Designing a minibinder for a DUF1828 domain-containing protein

This site poses a problem of mixed chemistry. Glutamates, an arginine, tyrosines and aliphatic side chains share one surface, so a binder must cover nonpolar groups without leaving charged ones unpaired. The target is a DUF1828 domain-containing protein from the Terrabacteria group, possibly a single domain of it.

Target sequence: MTIINLMQAYELDKLSKLDFTDGEILHTLQTGDVSVWQEKVPNYEFSETMALYQEGEQIFIDALHGNYSIKYVTLPGIKRLLYIRFQLEEGKDYQLLETGIQHLTCDEEVIAKLQHMLSTNWSLAKQVDGTYSIFVK

Starting binder, 65 residues: NVYAELKKLLKSMTLEQLREFFRKYPSDVDIDLEADPSGIIAEVIEFFTEEQIKEYVELAKEYLN

Predicted starting complex, target first:
């Protein structure tokens, strides 16, 4: 399981939504010039993406497709990832609390992916009513 | 660009400096100061508006002087 930081997770998600093929992404990284991506997403340098690619091409491809866990995810980070990765919204699909998330309603496939993505300090648990909660252990 | 500049300035801070900086100049964005530096900076880059980025570039320069 590839372990990445929160910035890498954000960069990879932005990149995955730009409609490039894996081959196009790898070619861009091989040139060392990510300006095409920066023009489309100006707030990101994609330097953390480059660093991940330099660890290994297969590691990078796996992470690009969401096969990673996040070393230190924050509560705002969880909220953001639920939105950008799974289109789950606060007040619609879950309730945000000071210390976590409750009443999360989504498919079991999403839950399985979340379980892998969350850093080990977070507990993902199914509640009696069939919804899920995410709280710090 | 201004995002890259702010990122560079924040990355030059120690974790304690980064926490002190955002306590001194709190934003309306809810930044988890218990996170590591990568997490704190990620929240800034993702959630700050461009205007906030420009403002915080100047604040970071002043803080580091």

All structures and binding effects here are computed, and none is measured. The binder meets the target through its first helix, its third helix and the loop leading into the third. Each round makes two binder edits and compares the result with the reference, the best design so far.

Round 1. What happens with D32E and D36N, both in the binder's loop? Prediction: The variant binds worse. In the reference, Asp32 rests on target Thr74 and Asp36 on target Tyr72. One edit lengthens an acid and the other removes a charge, and either might disturb this fit. The variant has no reliable pose, so its contacts are unknown.

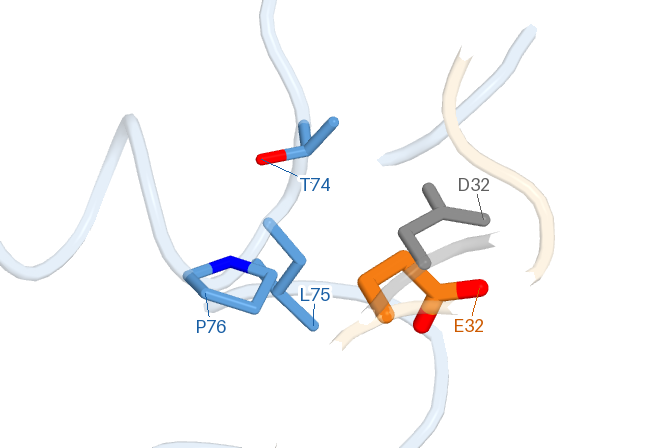
D32E near target Thr74, Leu75 and Pro76, with the old side chain gray, the new one orange and target residues blue. Here and below, any dashes link polar atoms that lie close in one sampled model; the description keeps to bonds found in a majority of the models.

Round 2. How do I45Q and E46V in helix 3 fare? Prediction: The pair is expected to hurt. Binder Ile45 packs against target Met7, Asn43 and Tyr44, while Glu46 forms salt bridges with target Lys14 and Arg80 and hydrogen-bonds to target Tyr44. The placement becomes uncertain, but glutamine is more polar than isoleucine, and valine's side chain cannot hydrogen-bond.

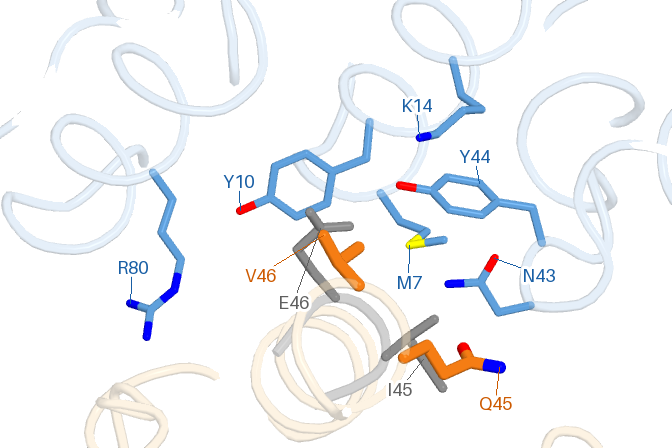
I45Q and E46V with target Met7, Tyr10, Lys14, Asn43, Tyr44 and Arg80.

Round 3. What about Y3R in helix 1 with E43Y in helix 3? Prediction: The design underperforms in silico. Binder Tyr3 lies against target Asn43, and Glu43 hydrogen-bonds to target Tyr10 and Thr74. No dependable complex emerges, though a bulky ring may fit poorly in the acid's place.

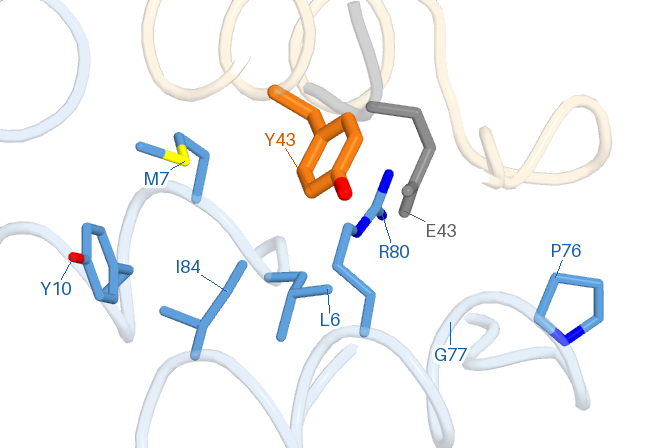
E43Y among target Tyr10, Pro76, Gly77 and Arg80.

Round 4. What do D30Y in the loop and E46Q do? Prediction: Binding is modelled as worse. Binder Asp30 only grazes target Pro76. Glutamine keeps the length of Glu46 but lacks the charge that pairs with target Lys14 and Arg80. Without a trustworthy pose, the cause stays open.

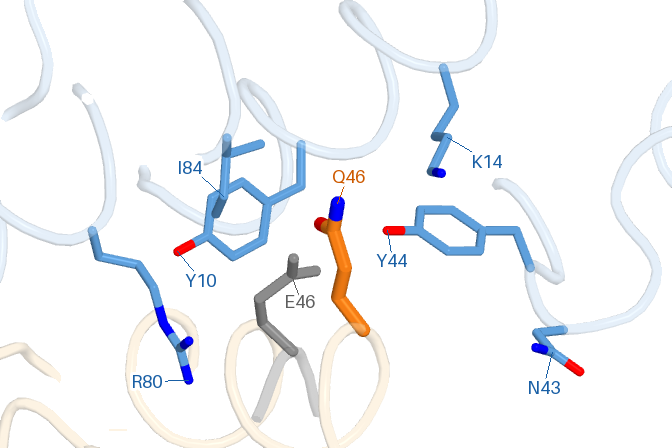
E46Q with target Tyr10, Lys14, Tyr44 and Arg80.

Round 5. How does E43D fare alongside I53V in helix 4? Prediction: The variant binds far better and becomes the reference, carrying both edits forward. Binder Asp43 keeps the hydrogen bond to target Tyr10, gives up Thr74 and Pro76, and now packs and forms a salt bridge with Arg80. The shorter acid plausibly aims its charge better. Position 53 has no steady target contact before or after, though it could act through the fold.

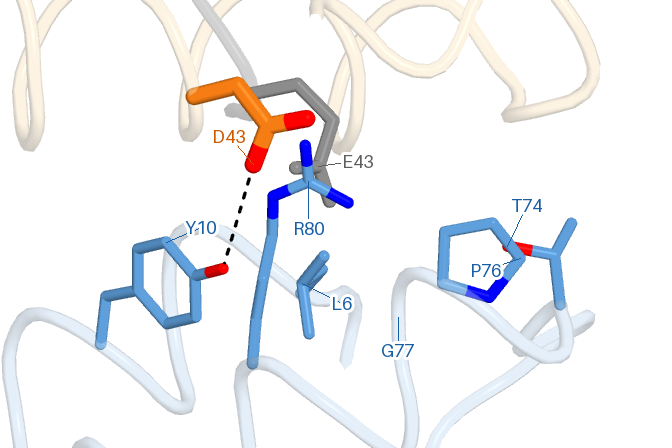
E43D with target Tyr10, Thr74, Pro76 and Arg80.

Round 6. What follows from K11Y in helix 1 and A35S in the loop? Prediction: The design outperforms by a wide margin in silico, and both edits enter the reference. Binder Tyr11 hydrogen-bonds to target Glu48, replacing lysine's salt bridge. Ser35 brushes target Leu6, Tyr72 and Thr74, where alanine brushed only Thr74, and binder Phe47 shifts from target Arg80 to Ile84. These modest changes do not readily explain so large a gain.

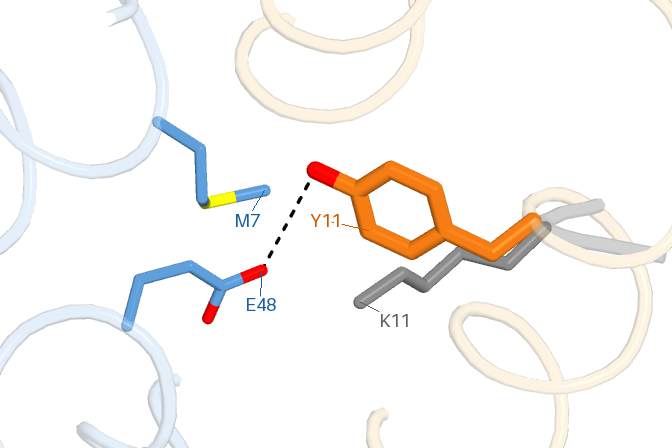
K11Y beside target Met7 and Glu48.

Round 7. What is the effect of D30K with F47P in helix 3? Prediction: The pair is expected to hurt badly. The backbone of binder Asp30 now hydrogen-bonds to target Arg80, and Phe47 covers target Ile84. The variant finds no convincing placement. Lysine could repel the arginine, while proline removes the aromatic ring and may distort the helix.

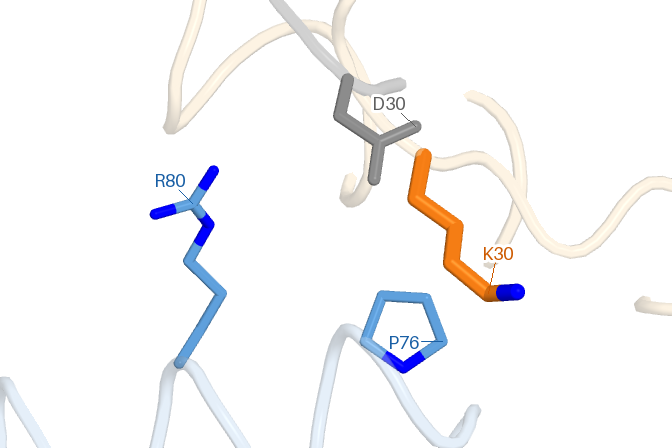
D30K near target Pro76 and Arg80.

Round 8. How do Y11K and E46N compare? Prediction: They are expected to help, and this design becomes the reference. Binder Lys11 restores the salt bridge to target Glu48. Asn46 keeps glutamate's hydrogen bond to target Tyr44 and packing on Ile84, but loses Lys14 and Tyr10. Elsewhere, binder Lys7 gains packing on target Glu45 and Glu48, and Asp30 gains a salt bridge to Arg80. Binder Ala42 leaves target Met7, Asp43 loses its bond to Tyr10, and Ile45 stops packing on Asn43. Better charge pairing may outweigh these losses.

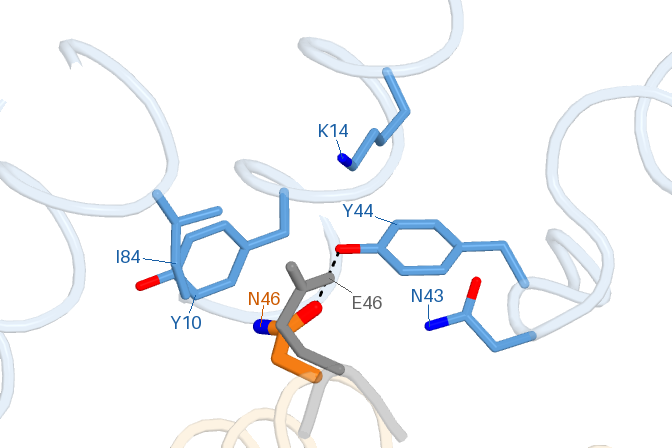
E46N with target Tyr10, Lys14, Tyr44 and Ile84.

Round 9. What comes of K7R in helix 1 with D43S? Prediction: The variant binds far worse. Binder Lys7 forms salt bridges with target Glu11, Glu45 and Glu48 and hydrogen-bonds to Ser47. Arginine keeps the charge in a different shape, while serine cannot replace Asp43's salt bridge to target Arg80. Either could matter, and the pose is unresolved.

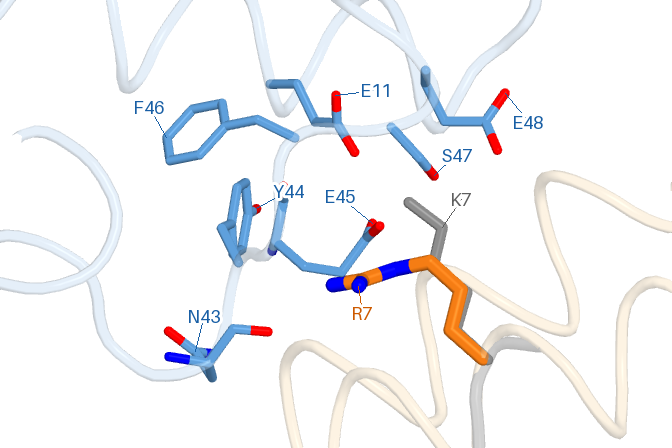
K7R laid onto the earlier design's pose, near target Glu11, Glu45, Ser47 and Glu48.

Round 10. What happens with K7H and D32W? Prediction: The design falls far short in silico. Histidine is shorter than lysine and mostly neutral, probably a poor match for the target's glutamates. Tryptophan is far bulkier than binder Asp32, which hydrogen-bonds to target Thr74 and packs on Pro76. No firm pose is available to test either idea.

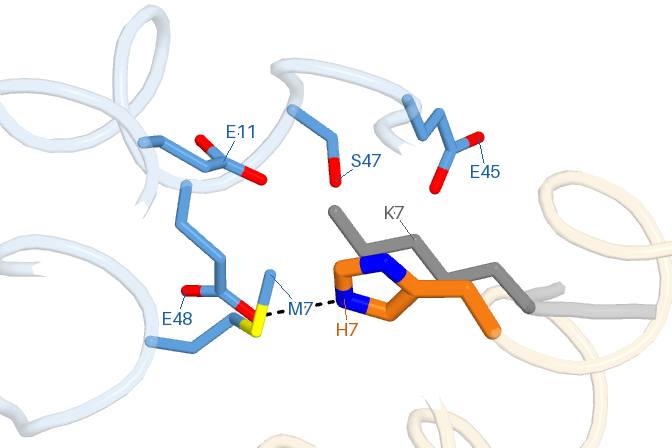
K7H near target Glu11, Glu45, Ser47 and Glu48.

Round 11. How about E34K in the loop with I41K in helix 3? Prediction: Binding is modelled as much worse, with no settled pose. Binder Glu34 only skims target Tyr72 and Thr74, and Ile41 skims target Met7, so lost contacts explain little. The added positive charge or a disturbed binder fold might be responsible.

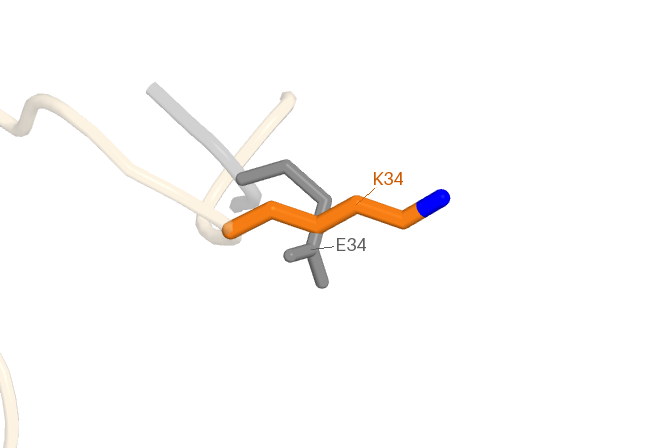
E34K laid onto the earlier design's pose, with no target residue close enough to draw.

Round 12. What do S35A and D43N do? Prediction: They are expected to hurt greatly. Binder Ser35 makes only glancing contact with target Tyr72 and Thr74. Asparagine resembles Asp43 in size but cannot form its salt bridge to target Arg80. Lost charge is a plausible cause, but the placement is uncertain and Ser35 belonged to an earlier gain.

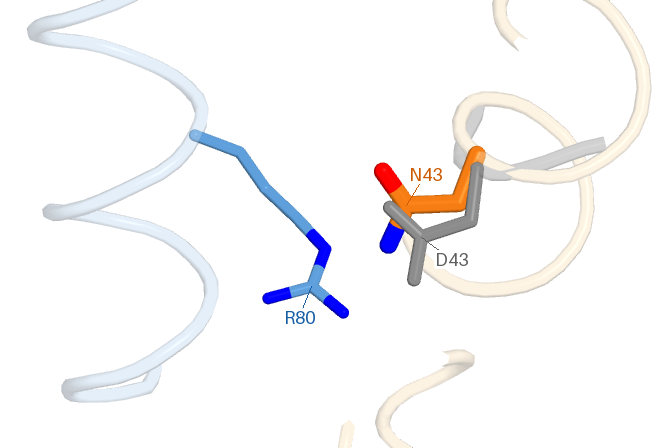
D43N laid onto the earlier design's pose, beside target Arg80.

Round 13. How do A4D in helix 1 and A42E in helix 3 fare? Prediction: The variant binds far worse and cannot be placed reliably. Binder Ala4 sits against target Glu45, where another acid may be repelled. Ala42 sits against target Tyr10, where a long, charged side chain may lack room.

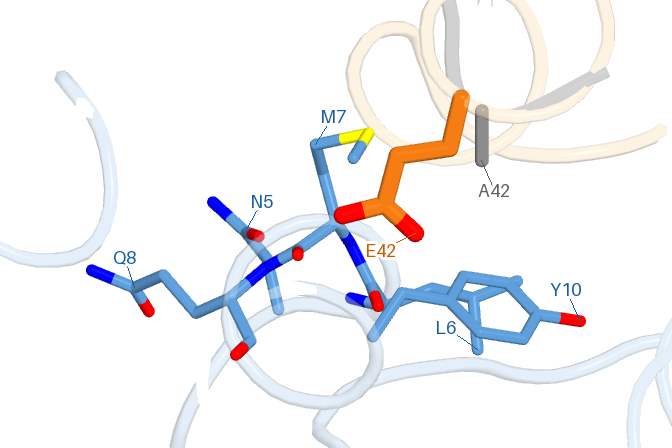
A42E laid onto the earlier design's pose, near target Leu6, Met7 and Tyr10.

Round 14. What results from D30T with S38M in helix 3? Prediction: The design underperforms heavily in silico. Binder Thr30 keeps the backbone hydrogen bond to target Arg80 but loses the salt bridge. Met38 still packs on target Asn5 and also reaches Met7 and Glu48, but loses serine's hydrogen bond to the backbone of target Leu6. Extra packing apparently fails to repay the lost polar contacts.

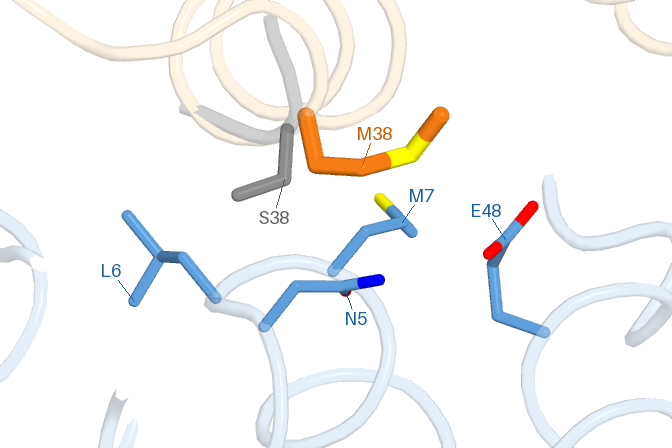
S38M with target Asn5, Leu6, Met7 and Glu48.

Round 15. What about K7L with S38F? Prediction: The pair is expected to hurt. Binder Leu7 retains packing on target Glu45 but none of lysine's salt bridges, and binder Lys11 takes over the hydrogen bond to target Ser47. Phe38 touches target Asn5, Met7 and Glu48 but loses the bond to Leu6. Nonpolar surface again seems a poor substitute.

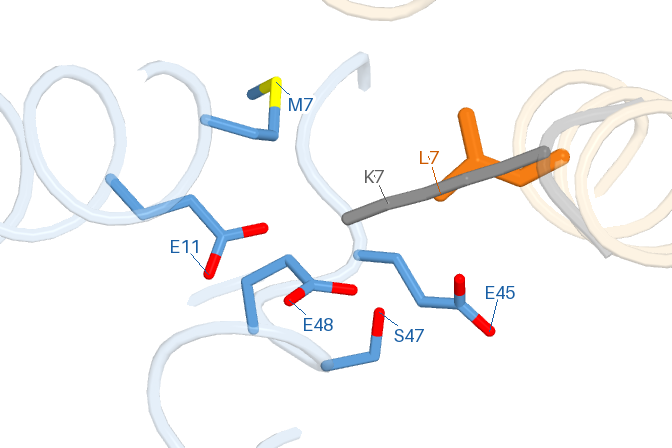
K7L with target Glu11, Glu45, Ser47 and Glu48.

Round 16. How does N1G at the binder's tip fare with S38E? Prediction: Binding is modelled as far worse, and the pose is in doubt. Glycine removes the side chain of Asn1, a residue that hydrogen-bonds to the backbone of target Pro42. Unlike Ser38, a charged glutamate has no side-chain hydrogen to donate to target Leu6's backbone.

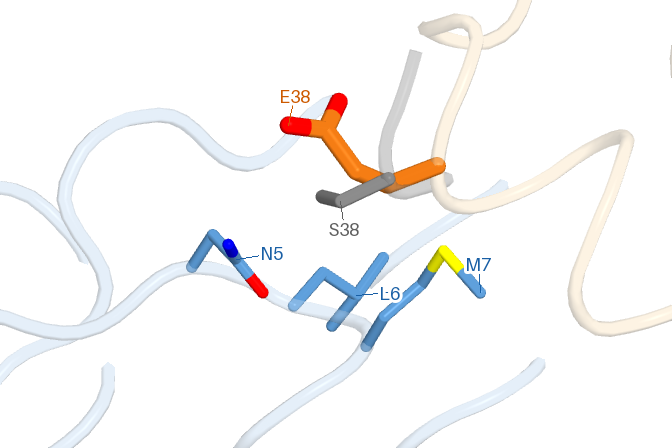
S38E near target Asn5, Leu6 and Met7.

Round 17. What happens when S38E accompanies K7I? Prediction: The variant binds much worse. Binder Ile7 keeps only packing on target Glu45, and Glu38 only packing on target Asn5. Binder Lys11 picks up target Ser47 and Ile45 regains packing on target Asn43, but Asp30 loses its salt bridge to Arg80. Lost polar pairing is again the likely cost.

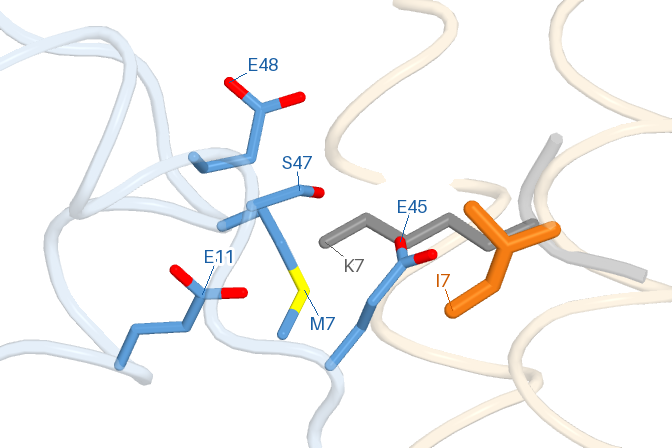
K7I with target Glu11, Glu45, Ser47 and Glu48.

Round 18. What is the effect of D43A and I45L? Prediction: They are expected to hurt severely, leaving no credible pose. Alanine cannot pair with target Arg80. Leucine branches differently from binder Ile45, which packs on target Met7 and Tyr44 while its backbone hydrogen-bonds to target Asn43.

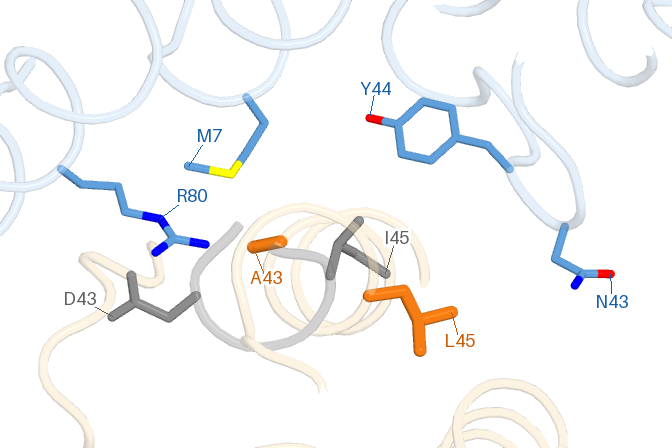
D43A and I45L with target Met7, Asn43, Tyr44 and Arg80.

Round 19. How do E34I and I45V fare? Prediction: The design trails far behind in silico and has no dependable placement. Valine is a carbon smaller than isoleucine and may leave a gap against target Met7 and Tyr44. Binder Glu34 hardly contacts the target, but its replacement could alter the loop.

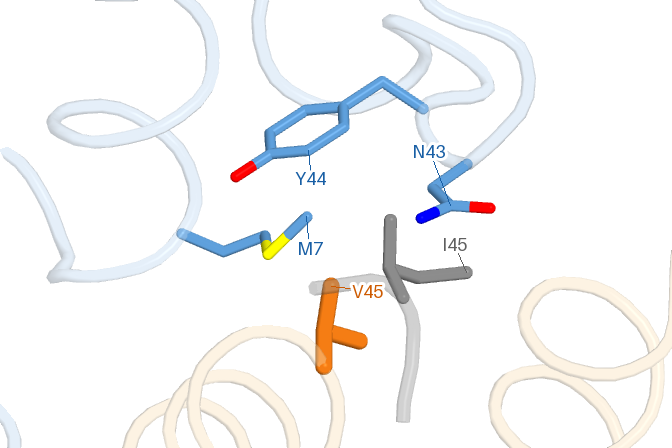
I45V near target Met7, Asn43 and Tyr44.

The best design is the round 8 reference, which has a confidently modelled interface and is predicted to bind far better than the start. It carries A35S, E43D, E46N and I53V, with Lys11 restored.

Final binder: NVYAELKKLLKSMTLEQLREFFRKYPSDVDIDLESDPSGIIADVINFFTEEQVKEYVELAKEYLN

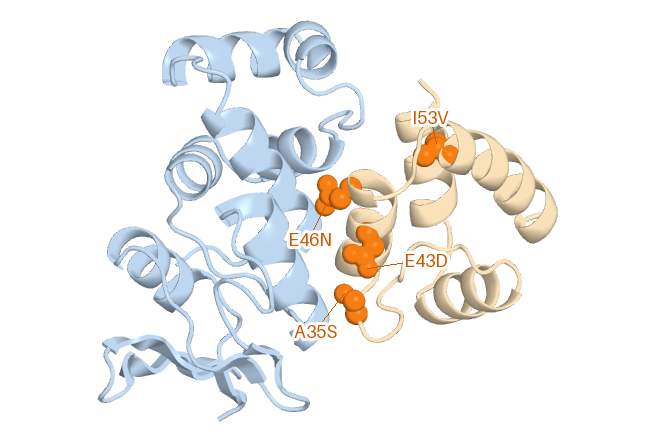
The final complex, with the target pale blue, the binder pale orange and side chains that differ from the start as orange spheres.

What does this target want? Because edits come in pairs, each single-position preference is an inference. The predictions favor charge pairing on both sides of a nonpolar patch. Binder Lys7 serves target Glu11, Glu45 and Glu48, supported by Lys11, although tyrosine also appears workable at position 11. Binder Asp43 and Asp30 pair with target Arg80.

For packing, the predictions favor binder Ile45 against target Met7 and Tyr44, a small Ala42 against Tyr10, and Phe47 against Arg80 and Ile84. Short polar side chains supply hydrogen bonds: binder Ser38 to the target's Leu6 backbone, Asp32 to Thr74, and Asn46 to Tyr44.

They argue against removing the charge at binder positions 7, 30 or 43, enlarging positions 32, 38 or 42, and reshaping Ile45. Even positions 34 and 41, which scarcely meet the target, should not be assumed free to change.